# Side-chain substitutions in a minibinder for an SCP-2 family sterol carrier protein

The target was an SCP-2 family sterol carrier protein from an Actinomycetes bacterium.

Target sequence: MDIRAFFESLPAKADPADIAGIDNTYCFVIENTGTWNVTIRDSSVTVGEGEAAADTTFRLSAETFEKLADGKQNPMMAYMTGKLKVEGDLGAATKLQHLF

Starting minibinder, the first template: GMTLEEQIEVLVNELLDLGDKLEKKASDENYEKFKKTHLKLMKVAVKERKKEGDKDITVKNLLREFSKELQEAYPKVFEKYKDDREFFLLN

Predicted starting complex, target first:
Amino acid sequence: MDIRAFFESLPAKADPADIAGIDNTYCFVIENTGTWNVTIRDSSVTVGEGEAAADTTFRLSAETFEKLADGKQNPMMAYMTGKLKVEGDLGAATKLQHLF
Amino acid sequence: GMTLEEQIEVLVNELLDLGDKLEKKASDENYEKFKKTHLKLMKVAVKERKKEGDKDITVKNLLREFSKELQEAYPKVFEKYKDDREFFLLN
Repeated sequence: MDIRAFFESLPAKADPADIAGIDNTYCFVIENTGTWNVTIRDSSVTVGEGEAAADTTFRLSAETFEKLADGKQNPMMAYMTGKLKVEGDLGAATKLQHLF
Repeated sequence: GMTLEEQIEVLVNELLDLGDKLEKKASDENYEKFKKTHLKLMKVAVKERKKEGDKDITVKNLLREFSKELQEAYPKVFEKYKDDREFFLLN
């Protein structure tokens, strides 16, 4: 998959109903690929590049990210096995499927 | 034998199956199995995390964080058994 294109598409792809009431910032550090910051606020998604302070930071390989995005990897399984590192709010990891 | 990752998958599935059953119908027997499965999952997960380089992870910390998720997933289970909060290290 094209991970850059995935993040660039998030603002248009997000269903306002699915994200209503969420006020969180996320940072995705994807090894050897890039870093994206995602803000969900006011029923909308905004995306920027680069590492930033966030409520939750996810660190993972591109392979693990692609599996998560394709629904081929349960986020809790990835967390439990160490394939997904979570800094900050673990509850955010269980809700990753709303972004995919 | 099973890898640690394979053990985690089996235990996650068993835990969620027990949680689903308990949310529909309270059962002290299934609740004891649920607690045992939860603890065993945390222990195996800590082993796998340490093998993958996370040296600071502890069973207690992982148990506390994941118990919050189980409480959200199975609110009737936690309401029924809320006096047993010390086992799950719930706030």

All structures, and all verdicts on whether a substitution helped, hurt or left binding alone, were computed rather than measured.

## 1. E72A

E72A, in the binder's third helix, ranked worse than the template. The glutamate had only grazed target K95, and the alanine design could not be placed reliably on the target. Removing a negative charge near that lysine may have mattered, though so faint a contact is thin evidence.

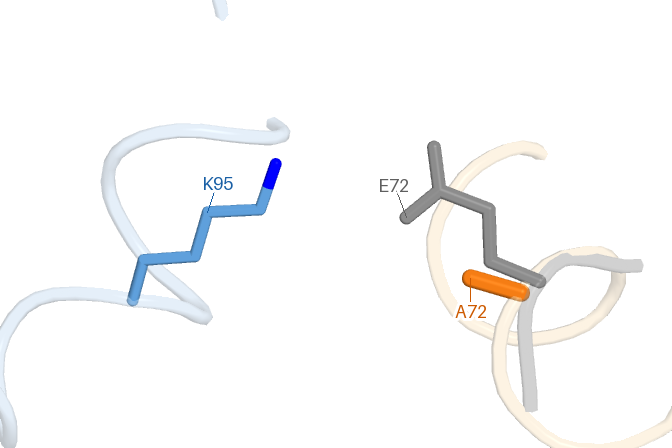
E72A laid onto the template's pose near target K95, with the old side chain gray, the new one orange and the target's residues blue. These views use one predicted model apiece and draw its polar contacts as dashes; a bond that most other predictions lack is treated as absent in the text.

## 2. E5R/E69K

Predicted binding was weaker with E5R/E69K. In the template, E5 on helix 1 lay against target T81 and formed a salt bridge with target K83, while E69 on helix 3 brushed target L90 and G91. Arginine could repel K83, but the new pose was uncertain and neither charge reversal was tested alone.

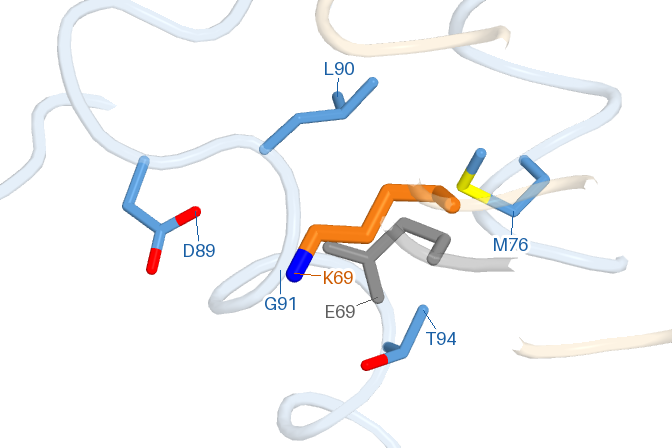
E69K with target M76, D89, L90, G91 and T94.

## 3. A45M/E69Q

A45M/E69Q was predicted to destabilize the complex. The small A45 on binder helix 2 had rested against target M80, so methionine may have crowded that spot. With no dependable pose, its effect could not be separated from that of E69Q near target L90 and G91.

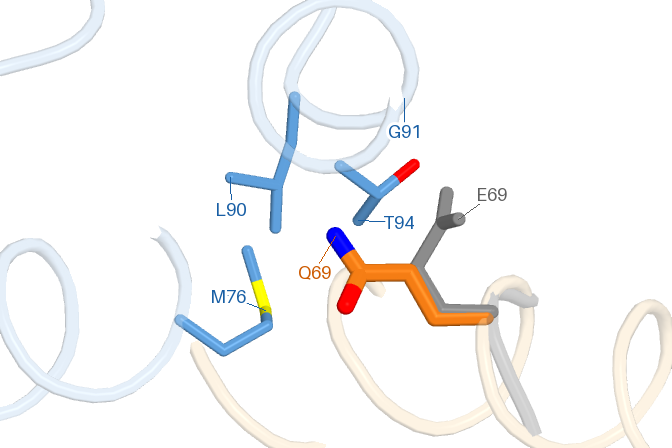
E69Q laid onto the template's pose, with target M76, L90, G91 and T94.

## 4. D54E

D54E ranked far better and became the template. The aspartate, in a binder loop, had made no consistent contact, whereas glutamate, one methylene longer, just reached target G82 and K85. Elsewhere, binder E65 gained a hydrogen bond to target Y79. Bringing a carboxylate nearer the lysine may have helped, although these modest changes do not fully explain so large a gain.

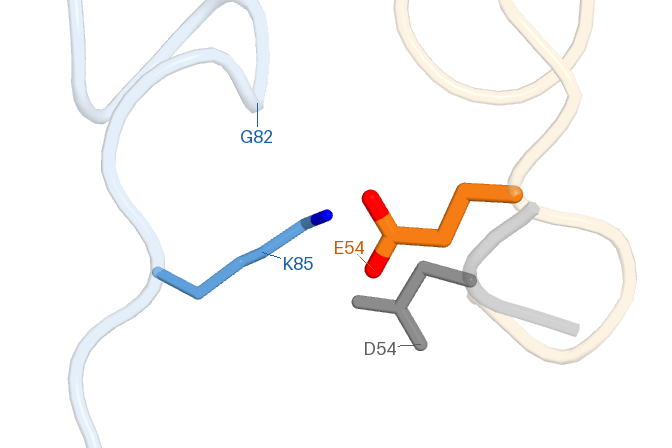
D54E with target G82 and K85.

## 5. E48F/E69I

Predicted affinity was higher with E48F/E69I, and both substitutions were carried forward. On helix 2, F48 lay against target T81 as the glutamate had. On helix 3, I69 met target Y79 and L90, where E69 had met L90 and G91. Nonpolar side chains plausibly suited these partners better than carboxylates, which are costly to shield from water.

Binder K68 and E72 also gained contacts with target L90 and T94, respectively. Meanwhile, binder E5 lost its packing with target T81 and its salt bridge, and binder R49 lost a hydrogen bond to the backbone of target M80.

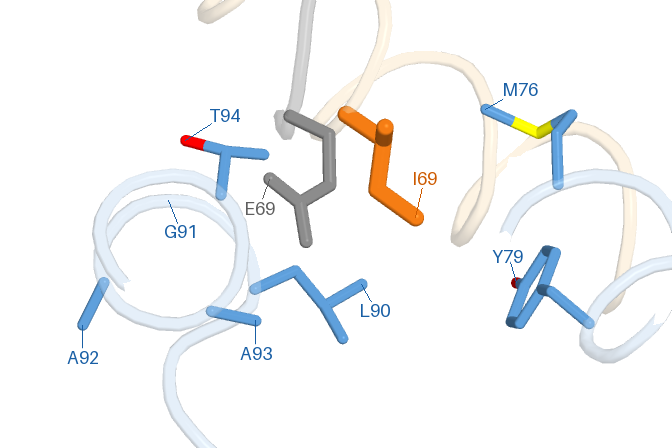
E69I with target M76, Y79, L90, G91 and T94.

## 6. E5S/F66L

E5S/F66L ranked far worse. Binder F66 had spanned target M76, Y79 and M80, but leucine reached only the methionines, and neighbouring E65 also stopped packing against Y79. On helix 1, serine kept just a light touch on target M77, where E5 had also skimmed T81 and K83. Either loss could have contributed.

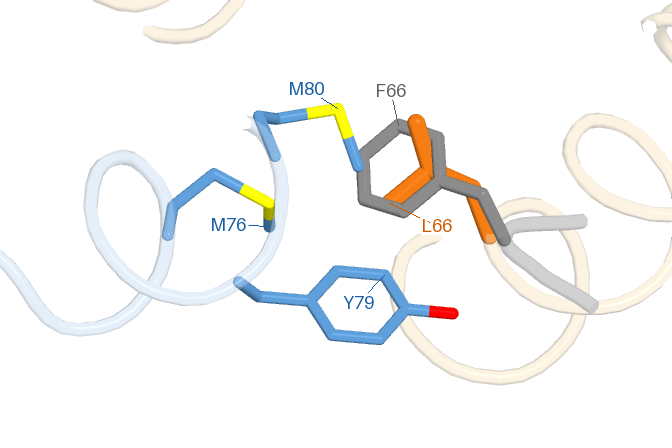
F66L with target M76, Y79 and M80.

## 7. I8M/E65W

With I8M/E65W, predicted binding was much weaker. Methionine on helix 1 kept the isoleucine's partners, target M77 and M80. Tryptophan on helix 3 added target V86 but gave up the hydrogen bond to Y79, and binder K68 and E72 lost their contacts with target L90 and T94. The bulky ring may have displaced that stretch of helix.

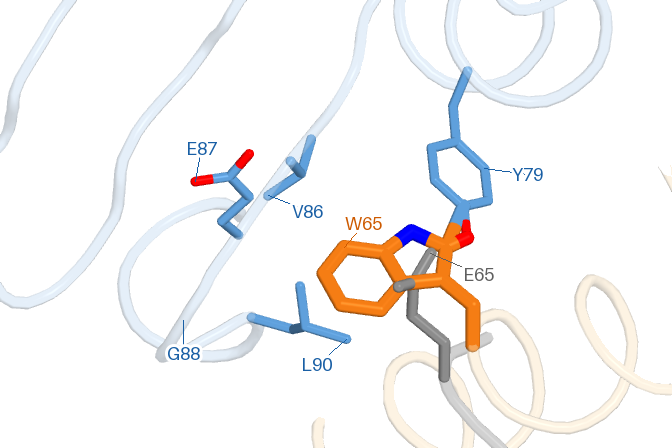
E65W with target Y79, V86, E87, G88 and L90.

## 8. E65D/F66S

E65D/F66S was predicted to stabilize the complex, making this design the template. The local contacts do not explain why: D65 kept target L90 but lost Y79, and S66 scarcely reached target Y79 and M80. Farther away, binder E5 regained its salt bridge with target K83, and binder I8 traded target M80 for T81. Smaller side chains on helix 3 may have let the binder settle differently.

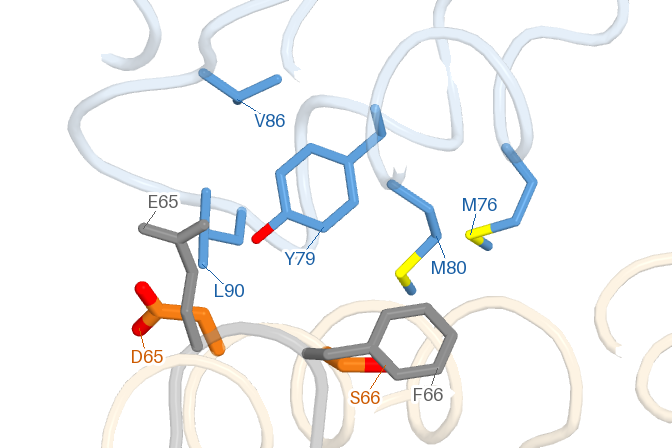
E65D/F66S with target M76, Y79, M80, V86 and L90.

## 9. E5Q/I8V

Predicted affinity was far lower for E5Q/I8V. Neutral glutamine lost the salt bridge to target K83, and the shorter valine kept target M77 but not T81. The binder shifted, and its L41, M42 and A45 all came away from target M80. Binder L62 and D65 found new contacts, but E72 ended up near the like-charged target D89. Together, the original helix 1 residues may have helped hold the pose.

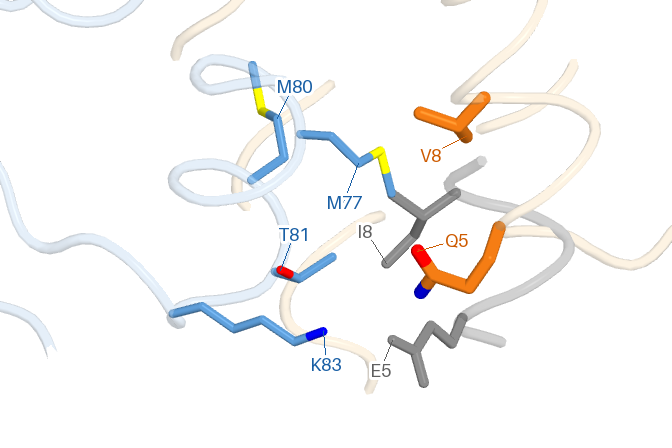
E5Q/I8V with target M77, M80, T81 and K83.

## 10. R49L

R49L, on helix 2, was predicted to destabilize the complex greatly. Arginine had donated a hydrogen bond to the backbone of target Y79 while lying along T81 and G82. Leucine, shorter and without a side-chain donor, retained only T81. Because this substitution came alone, it suggests that arginine's reach and polar tip mattered here.

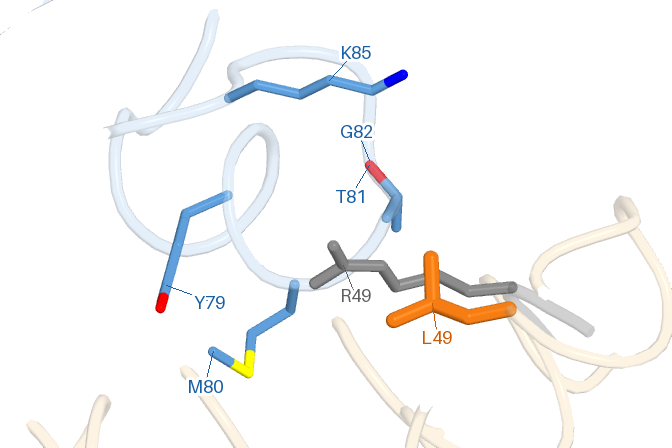
R49L with target Y79, M80, T81, G82 and K85.

## 11. V12A/L41D

The V12A/L41D design ranked far worse and had no trustworthy pose. V12 on helix 1 had nestled among target M76, M77 and M80, and L41 on helix 2 had also touched M80. Shrinking one hydrophobic side chain and charging the other probably left this methionine patch poorly covered.

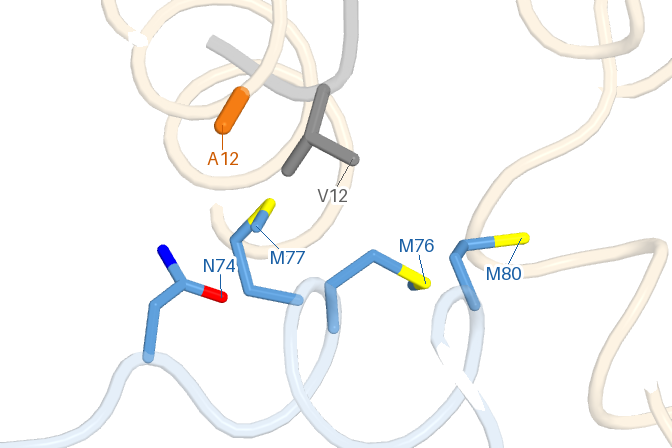
V12A laid onto the template's pose, with target N74, M76, M77 and M80.

## 12. A45M/L70H

A45M/L70H made predicted binding much weaker. Binder A45 had sat against target M80, and L70 on helix 3 had lightly touched target M76. As in design 3, the pose became uncertain, which fits a shortage of room at position 45. However, the more polar histidine could also have been responsible.

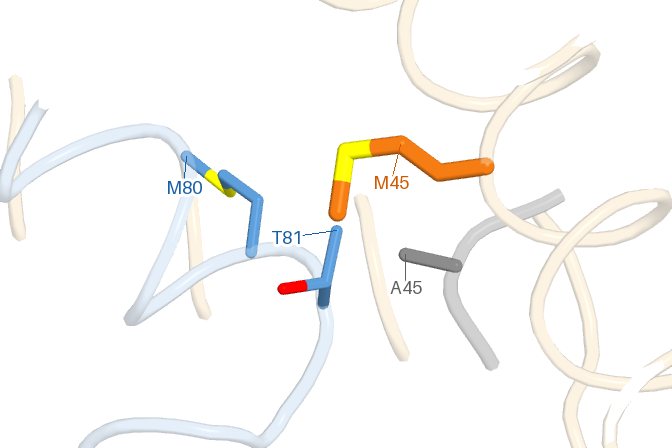
A45M with target M80 and T81.

## 13. E72L

E72L lowered predicted affinity. The binder's glutamate had contacted target G91 and T94, while leucine kept only G91. Losing the threonine contact with nothing to replace it may account for the decline.

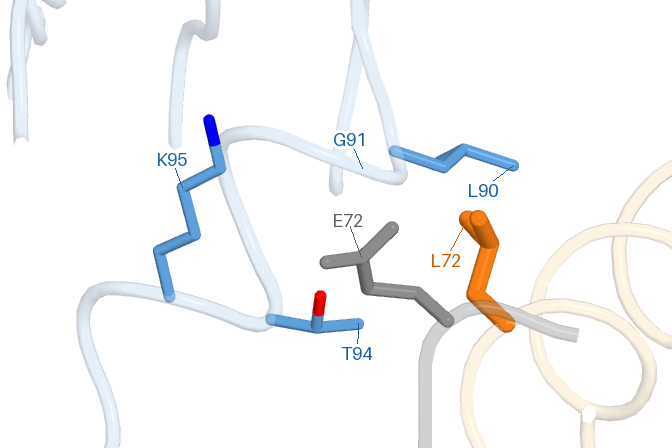
E72L with target L90, G91, T94 and K95.

## 14. E72G/A73K

E72G/A73K ranked better and was adopted as the template. Glycine only skimmed target G91 and T94, but K73 reached T94 from a position where alanine had made no stable contact. The long lysine may thus have taken over its neighbour's role, though neither substitution was isolated. The gain came despite binder R49 now lying near the positively charged target K85.

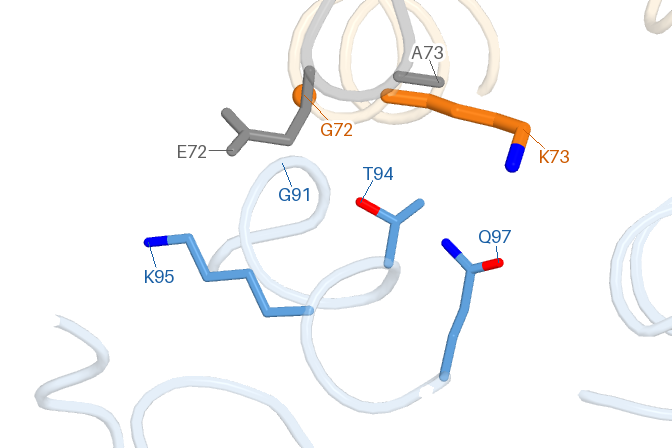
E72G/A73K with target G91, T94, K95 and Q97.

## 15. S66V/K73D

Predicted binding was far weaker after S66V/K73D. Valine made fuller contact with target Y79 and M80, and aspartate still touched target T94. On helix 1, I8 gained target M80, but V12 lost it and L16 lost target M76. The branched valine may have disturbed packing around the methionines, or the charge reversal may have been costly. Both new residues are also relatively poor helix formers.

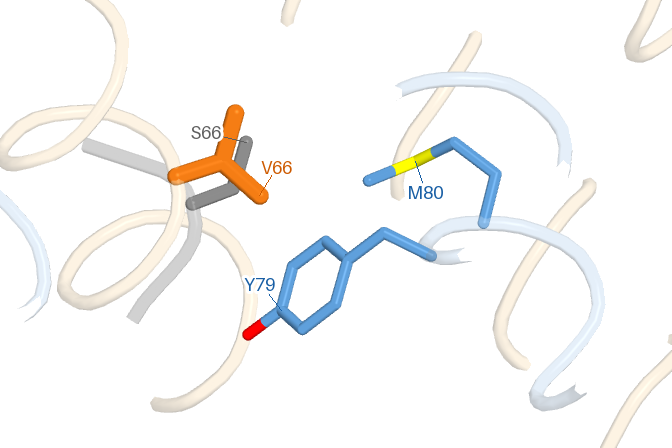
S66V with target Y79 and M80.

## 16. I8T/M42V

I8T/M42V left predicted affinity essentially unchanged, so the template was retained. Threonine kept target M77 but lost T81, and valine on helix 2 hardly reached target M80. Binder V12 also lost M80, while binder L62 gained it and R49 formed a hydrogen bond to its backbone. These gains may have offset the losses.

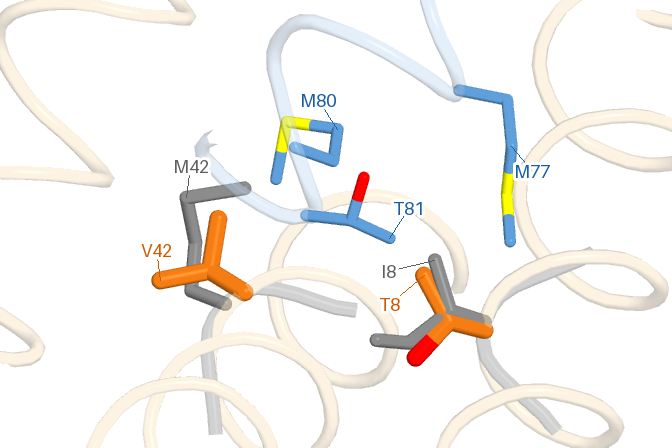
I8T/M42V with target M77, M80 and T81.

## The best design and what this target wants

Design 14 was the best overall and ranked far better than the start. It carried E48F/D54E/E65D/F66S/E69I/E72G/A73K, and its interface was predicted with confidence.

Final sequence: GMTLEEQIEVLVNELLDLGDKLEKKASDENYEKFKKTHLKLMKVAVKFRKKEGEKDITVKNLLRDSSKILQGKYPKVFEKYKDDREFFLLN

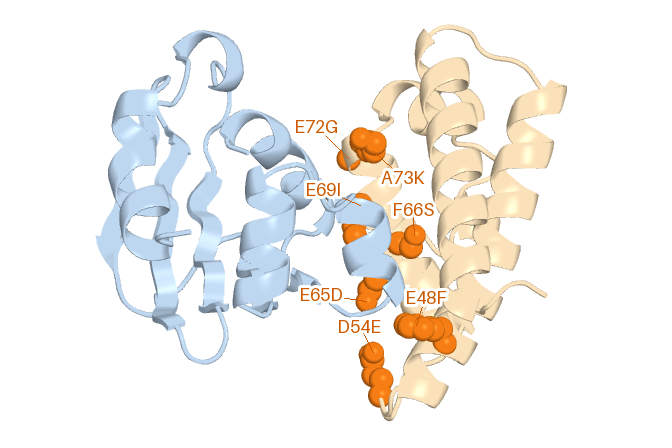
The whole final complex, with the target pale blue, the binder pale orange and the side chains that differ from the start as orange spheres.

The predictions favor hydrophobic cover for target M76, M77 and M80, supplied mainly by binder I8, V12, L16, L41, M42 and a small A45, with some latitude at positions 8 and 42. They also favor the nonpolar pair of F48 against target T81 and I69 against target Y79 and L90, where binder L62, D65 and K68 lent support.

Around that core, they favor arginine at binder position 49 to hydrogen-bond with the backbone of target Y79, and glutamate at 54 near target K85, both backed by single substitutions. Paired substitutions point less firmly to glutamate at 5 facing target K83, small polar residues at 65 and 66, and glycine at 72 with a lysine at 73 reaching target T94.

The predictions argue against leucine at binder position 49 and against alanine or leucine at 72. Designs that removed the acid at 5, added bulk at 45 or 65, or stripped hydrophobic surface from 12 and 41 also fared poorly, although each carried more than one substitution.